The starting design is an 85-residue minibinder that rests its third and fourth helices against an RNA methyltransferase from Chloroflexota. All structures here are modelled, and every verdict on binding is a prediction drawn from them, not a measurement.

Target sequence: MADITSTSNPRVKQARKLQRKRHRDESGLCLLEGARLIEDAWRAGAVFDSVYVVANAADAGTWATLIGDMRARGVAVFTVTGAVLSAMTETVTPQGIAALVKIPDLVSSPTPHLILVLDRVRDPGNAGTLLRSAAAAGVDLVIFGPETVDPFNDKVLRAAMGAHFRIPLCVCADWADVAARLGERPVYVAEASAALRYDEARWDRPCALVVGGEAAGPGDEAIRHGAPIAIPMHGQTESLNAAVAGSVILFEAARQRRQATSPPH

Starting design: GRGRGDDEEDEEIRALIEEFFKNSPLFQKMKKATEFVERFDLLFKVFNEFYAKELKGKSPKRQKRIKKVATEVIVDILEEFVANN

The predicted pose of the binder on its target:
Amino acid sequence: MADITSTSNPRVKQARKLQRKRHRDESGLCLLEGARLIEDAWRAGAVFDSVYVVANAADAGTWATLIGDMRARGVAVFTVTGAVLSAMTETVTPQGIAALVKIPDLVSSPTPHLILVLDRVRDPGNAGTLLRSAAAAGVDLVIFGPETVDPFNDKVLRAAMGAHFRIPLCVCADWADVAARLGERPVYVAEASAALRYDEARWDRPCALVVGGEAAGPGDEAIRHGAPIAIPMHGQTESLNAAVAGSVILFEAARQRRQATSPPH
Amino acid sequence: GRGRGDDEEDEEIRALIEEFFKNSPLFQKMKKATEFVERFDLLFKVFNEFYAKELKGKSPKRQKRIKKVATEVIVDILEEFVANN
Repeated sequence: MADITSTSNPRVKQARKLQRKRHRDESGLCLLEGARLIEDAWRAGAVFDSVYVVANAADAGTWATLIGDMRARGVAVFTVTGAVLSAMTETVTPQGIAALVKIPDLVSSPTPHLILVLDRVRDPGNAGTLLRSAAAAGVDLVIFGPETVDPFNDKVLRAAMGAHFRIPLCVCADWADVAARLGERPVYVAEASAALRYDEARWDRPCALVVGGEAAGPGDEAIRHGAPIAIPMHGQTESLNAAVAGSVILFEAARQRRQATSPPH
Repeated sequence: GRGRGDDEEDEEIRALIEEFFKNSPLFQKMKKATEFVERFDLLFKVFNEFYAKELKGKSPKRQKRIKKVATEVIVDILEEFVANN
């Protein structure tokens, strides 16, 4: 028997509101959907407000341990019907689970080495993939800049696979705010064509990378602020998907950083 | 919102990519590359061939889905290379 069986329940209504940025900002909460994302967030130390699991999945062996641990930490766990979970998430989720978690406020390094700026990145899949790559590459701060999808959009959360809870990020409404956070560090702007190759840039020193949107690229202020770099390509293809381009550059930067910090023989 | 068929479509596309890899001499050459820049260049060529085969004649929605899944696979491969090197 489920704890929540009505789609009119106040907790269902609250969860649905989190589809909108305004309600996320007001509550300081976001909605996570799916067992993999929720488990990753739990292991990363996310602060859970409440968990909603379809009744037959609450007793599953794999999830029984996770749910037990959550209850032991005082997290409110509710069993729900499939219809209730679908209403909360606006999806169908087989063996479904959803959670309300606190939007993280991770502390960035006082001396960040590598900053990633997303400028005019509107596609949530690309933004989430770049955040995931940034976390894997050891980026110290990700700035969601102007005209960029909100980081806690549900599609961004799904694409980033828990990175929101591992790496500091912030939202800047305009370039002036971005520039203030960048300070005097060298800034590289990923572009389809540039004389400087991404592997010729010095990533082993404090710096920043700007990755622009899929259609128009980065904005004029970003272009004026930084120096263009490119991934050299052969053939007639002139551009890469923004997520691939940014990830390639971040992984080269991680390679250089790792060599710079390795002890000599 | 994400529908039930989206996950099934993604798994289908991953299977198409995996089957393409099995029959790709460029993919085999990419696996032997020891330099990151060379490895990425070859991987990029592999996916250009994959796109040439799989995007033609598909709806814009299907093409977008193929590119989404392909992007995930590209990033997975590069992340694994960096982690191991």

From helix 3, the binder's F36, F40 and F44 cover a largely hydrophobic patch that includes the target's M233, L240, V248 and F251. Helix 4 adds L78 and V82 against that same F251, while its D76 and E79 form salt bridges with target R132. Each variant is built on, and compared with, the best design so far, called the reference.

The first variant, V75I, is predicted to boost binding. On helix 4, valine touches the target's T129, while isoleucine, one carbon larger, reaches R132 as well. The extra bulk probably fills a little spare room. This variant becomes the reference.

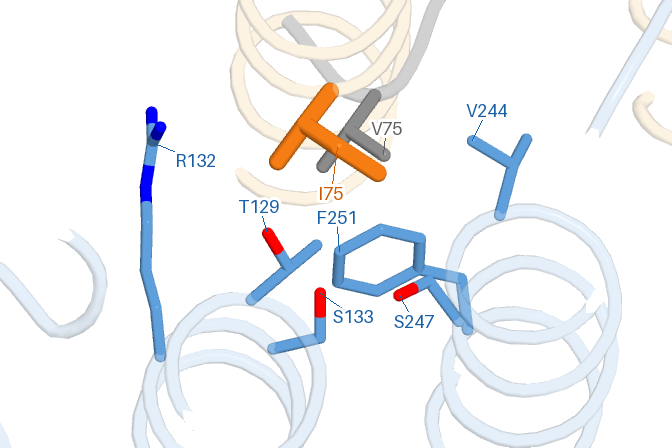
V75I near target T129 and R132, with the old side chain in gray, the new one in orange and target residues in blue. Here and below, any dashes link polar atoms that lie close in one sampled model; some don't hold up in repeat predictions, and the text doesn't count them.

Pairing F44Y with N48V on helix 3 leaves predicted binding about level. F44 touches the target's M233, Q236, S239 and L240, of which tyrosine keeps only L240, and valine cannot make N48's hydrogen bond to target S239. The contacts do not explain why these losses cost so little. The reference stands.

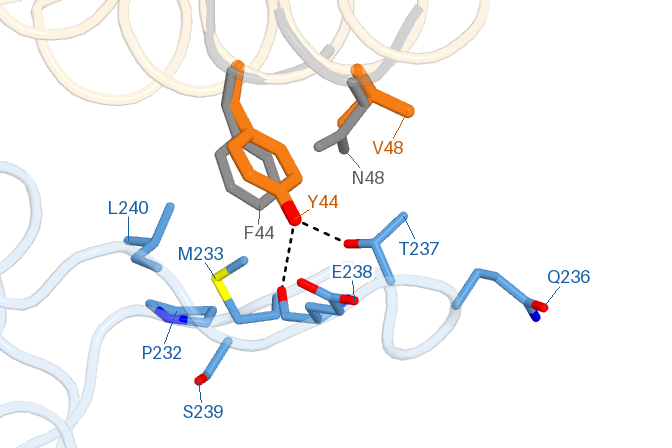
F44Y and N48V beside target M233, Q236, S239 and L240.

R2K with F36W makes no real difference to predicted binding. In the binder's N-terminal loop, lysine loses R2's backbone hydrogen bond to target V92. On helix 3, tryptophan stays against the target's F251 but exchanges V248 and E252 for R255, possibly an even trade. Neither substitution is kept.

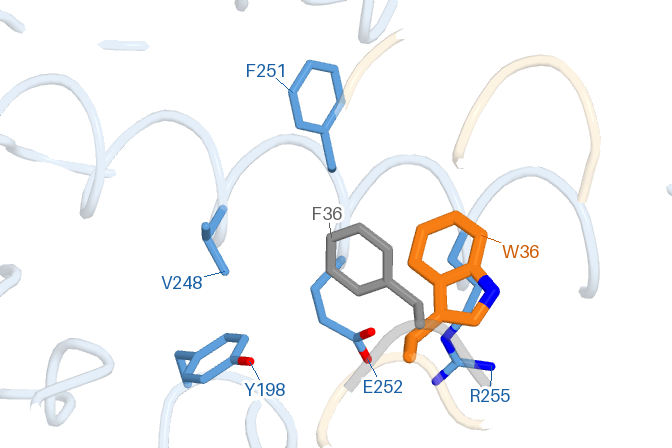
F36W among target V248, F251, E252 and R255.

R2I with F36K is predicted to diminish binding. Isoleucine only grazes target T93. K36 gains a salt bridge to the target's E252, but gives up V248 and F251 and sits near the positive R255. Putting a charge in place of hydrophobic contact is a plausible cause, though the pair cannot settle that. Both are dropped.

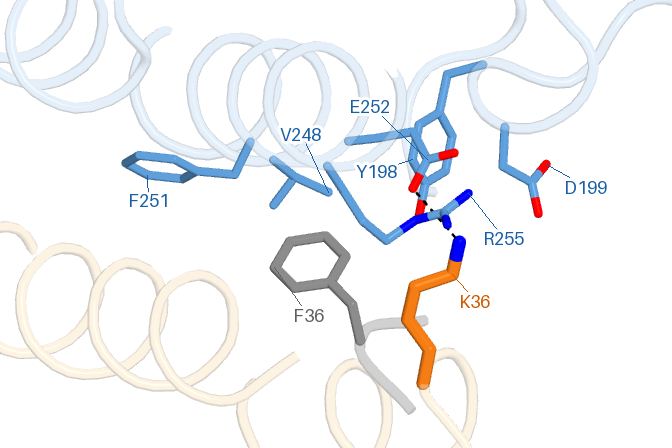
F36K with target V248, F251, E252 and R255.

Together, F40R and N48H are predicted to diminish binding sharply. In the reference, F40 lies against the target's L240 and V248, and N48 hydrogen-bonds to target S239. The variant cannot be placed reliably on the target, so its contacts are unknown. Arginine may suit that greasy surface poorly, but histidine could share the blame. The reference is unchanged.

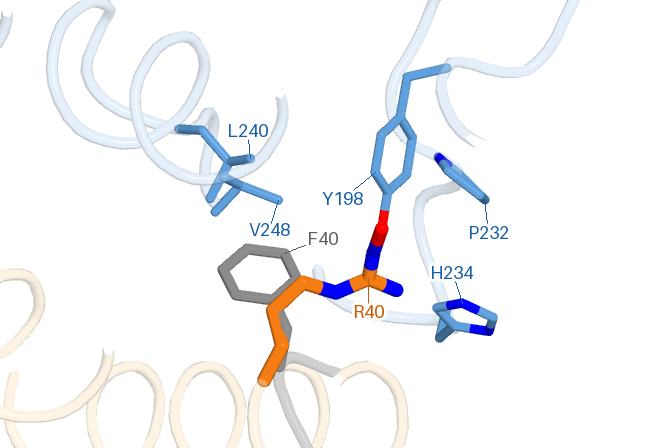
F40R with target L240 and V248.

Predicted binding holds steady with R4Y and V37K. In helix 1, tyrosine still touches target T93 but loses a backbone hydrogen bond to it. K37 only skims the target's D199, where valine sat snugly. New contacts from the binder's F40, D41 and F44 to target H234 may compensate. The pair is set aside.

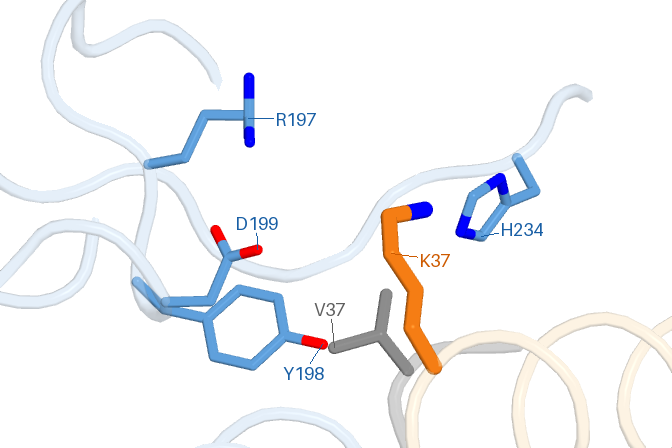
V37K near target D199 and H234.

V82M, near the end of helix 4, is predicted to be neutral. Methionine keeps valine's contact with target F251, extends to A254 and R255, and adds a backbone hydrogen bond to R258. The wider footprint brings no evident benefit, and valine stays.

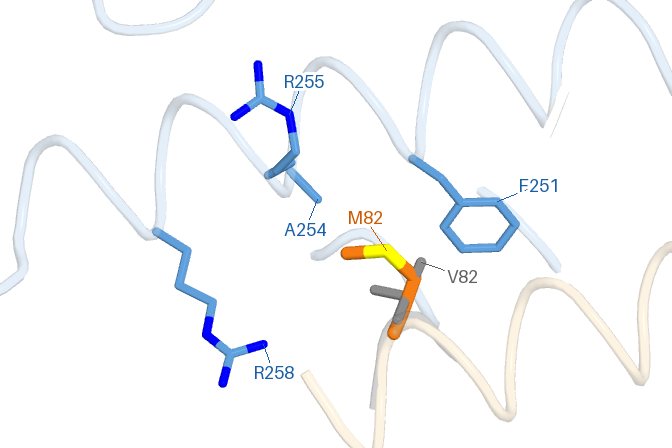
V82M alongside target F251, A254, R255 and R258.

On its own, R2K leaves predicted binding much as it was. Arginine makes a backbone hydrogen bond to target V92 but lies near the like-charged R158, whereas lysine has no lasting contact. The loss and the relief may cancel, or this loop may matter little. R2 remains.

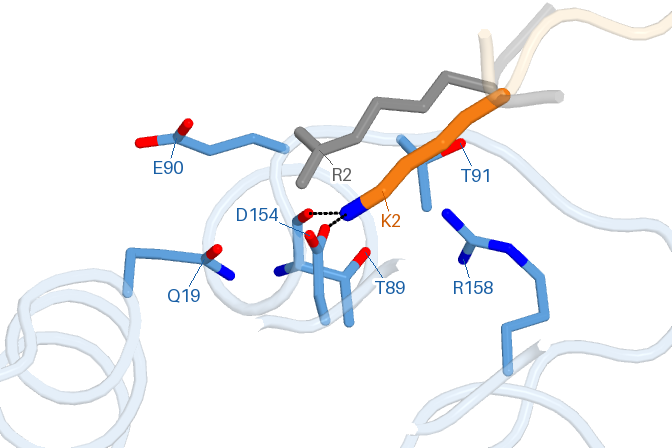
R2K with target T91, D154 and R158.

The combination of F40L and D76N is predicted to diminish binding. Leucine holds on to target V248 but no longer reaches L240, and asparagine turns the salt bridge with target R132 into a hydrogen bond. This variant alone cannot separate the smaller side chain from the lost charge, and neither is adopted.

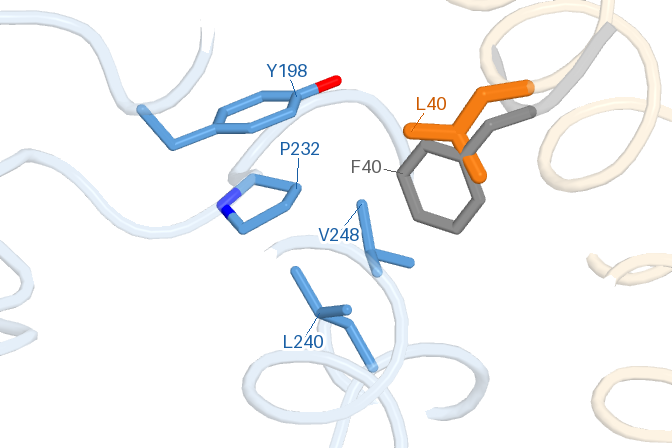
F40L next to target L240 and V248.

F44Q and Y51F, both on helix 3, are predicted to boost binding. Where F44 leaned on the target stretch from M233 to L240, glutamine hydrogen-bonds to the backbone of P232 and H234 and to T237, while still touching M233. F51 meets the target's Q236 and L240 in place of E238 and S239, and the binder's N48 switches its hydrogen bond from target S239 to the H234 backbone. Loops often leave backbone groups free to pair with an amide, which may explain the gain, though either substitution could contribute. Both join the reference.

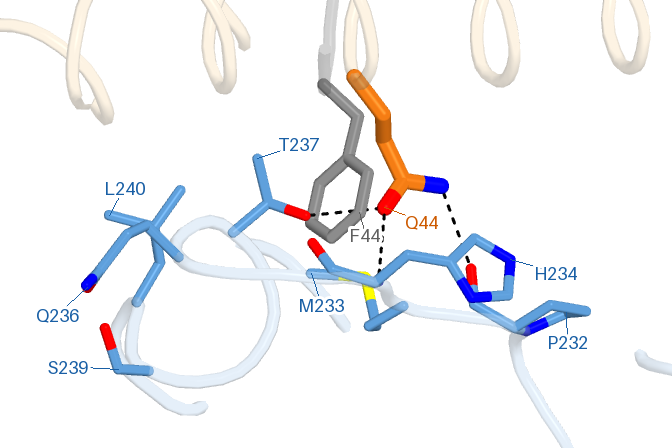
F44Q against target P232, M233, H234 and T237.

Q44L with N84S is predicted to diminish binding. Leucine still touches the target's M233 and T237, but its side chain cannot make glutamine's hydrogen bonds. Near the binder's C-terminus, serine loses only a faint contact with target R258, so position 44 seems the likelier cause. The variant is discarded.

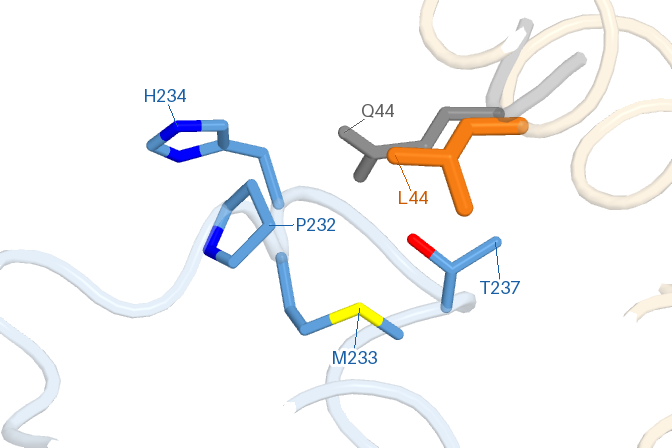
Q44L beside target P232, M233, H234 and T237.

Applied to the current reference, F40L and D76N are predicted to diminish binding severely. F40 now spans the target's I231, M233 and V248, and leucine retains only V248. N76 again swaps the salt bridge to target R132 for a hydrogen bond. The binder's Q44 also loses its bonds to target H234 and T237, suggesting that the F40 ring helps position it. The reference holds.

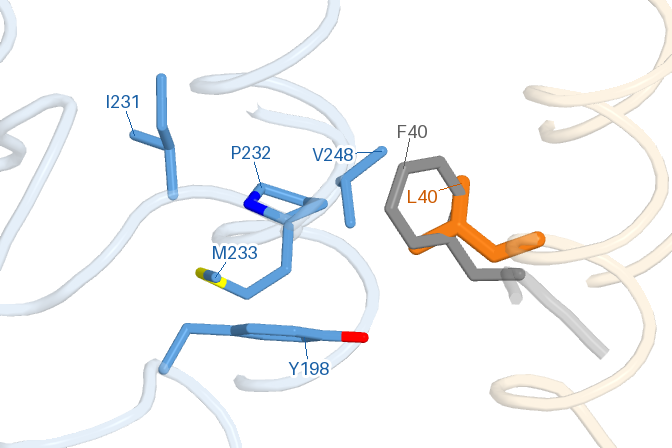
F40L near target I231, M233 and V248.

With D76E, predicted binding scarcely moves. Glutamate keeps the charge, but the salt bridge to target R132 fades to a glancing contact. That bridge therefore looks dispensable, which points toward F40L as the costlier half of the previous pair. D76 is retained.

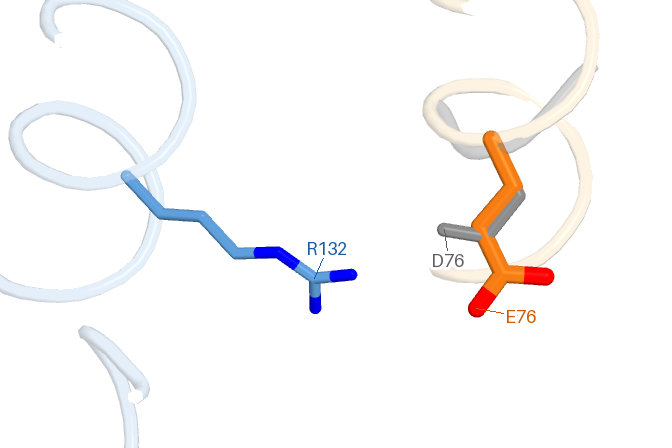
D76E and target R132.

I75Y with E79D, on helix 4, is predicted to diminish binding greatly. I75 now rests on the target's S247 and F251, and tyrosine keeps these while adding T129, R132 and a hydrogen bond to S133. The shorter D79 preserves the salt bridge to target R132 but loses A136 and F251. The ring may crowd the interface, or glutamate's reach may be missed. Neither substitution goes forward.

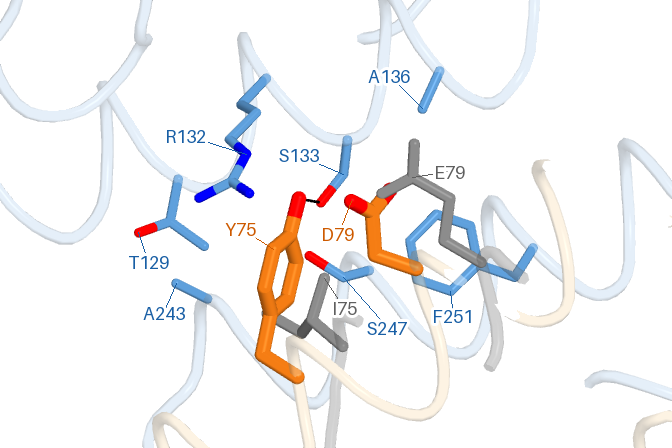
I75Y and E79D among target R132, S133, A136, S247 and F251.

R2K in this background has little predicted effect on binding. Arginine lies against the target's R158 despite their shared charge, and lysine finds no consistent partner. The loop again appears to contribute little, and the reference keeps R2.

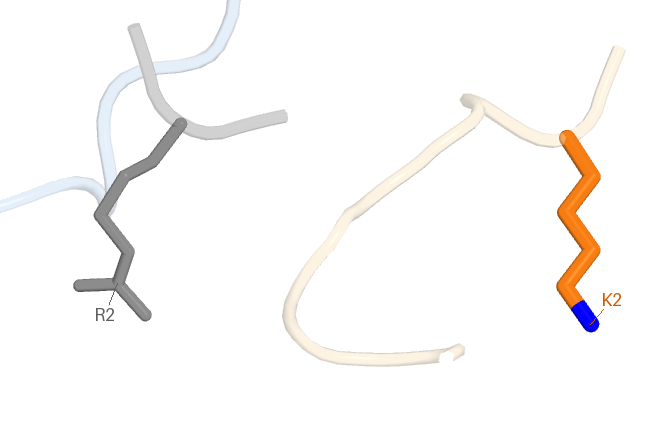
R2K, with the old binder laid onto the new pose and no target residue near enough to draw.

Q44G is predicted to diminish binding. Glycine gives up the hydrogen bonds to the target's P232, H234 and T237 and the contact with M233, leaving just a brush with T237. The binder's L55 and K67 also lose interactions with target Q236. As a lone substitution, this shows that glutamine matters in the model, although glycine may also loosen the helix. Q44 stays.

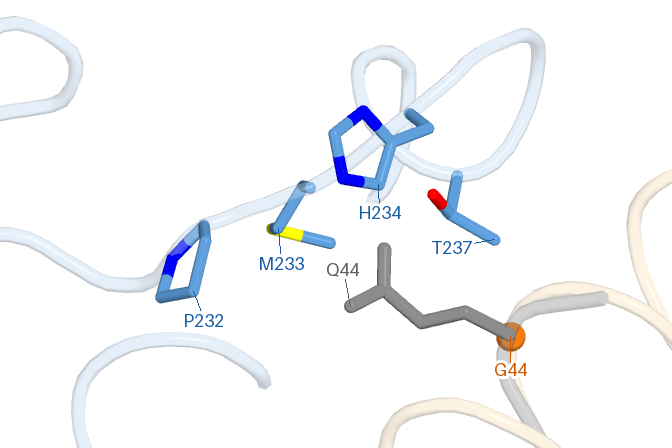
Q44G facing target P232, M233, H234 and T237.

F36L combined with T71A is predicted to boost binding. Leucine keeps the target's F251 and E252 but lets go of V248. On helix 4, alanine replaces threonine's contact with target V244 by light touches on L240, N241 and V244. Meanwhile the binder's F40 and I75 both gain contact with V244, so the smaller side chains may let the helices settle closer. Credit belongs to the pair, and both are kept.

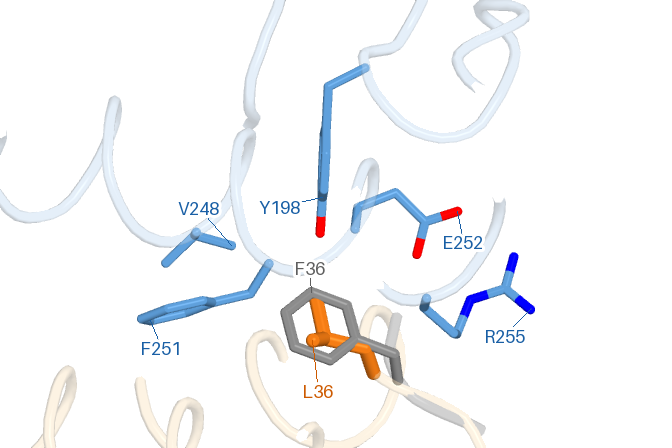
F36L with target V248, F251 and E252.

That variant is the best design overall, carrying F36L, F44Q, Y51F, T71A and V75I. Its interface is modelled with confidence, and it is predicted to bind far better than the start.

Final design: GRGRGDDEEDEEIRALIEEFFKNSPLFQKMKKATELVERFDLLQKVFNEFFAKELKGKSPKRQKRIKKVAAEVIIDILEEFVANN

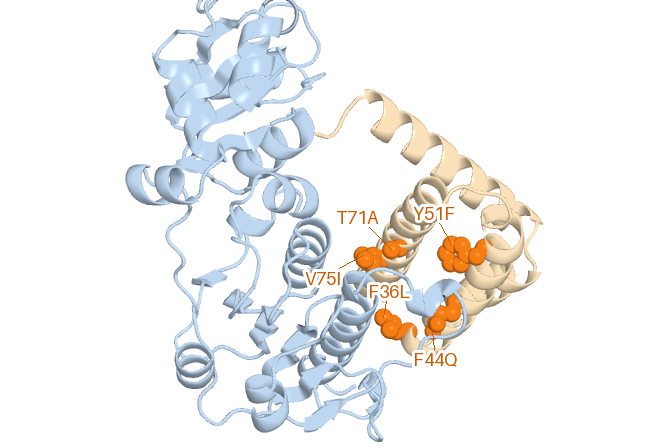
The final complex, with the target in pale blue, the binder in pale orange and side chains that differ from the start as orange spheres.

For this target, the predictions favor a hydrophobic core with a polar edge. The core wants a large nonpolar ring at binder position 40, where phenylalanine covers the target's I231, M233, V244 and V248. Aliphatic side chains at binder positions 36, 75, 78 and 82 surround target F251, with isoleucine preferred to valine at 75. The binder's E79 is long enough to touch F251 while pairing with target R132. At the edge, glutamine at 44, accompanied by N48, supplies hydrogen bonds to the target loop around H234. The binder's F51 is favored in company with Q44, and a small A71 in company with L36.

The predictions argue against replacing Q44 with leucine or glycine. On the evidence of paired substitutions, they also discourage a positive charge at 36 or 40, a smaller residue at 40, and a bulky 75 combined with a shortened 79. The changes tried near the binder's N-terminus, and longer side chains at 76 or 82, bring no predicted gain.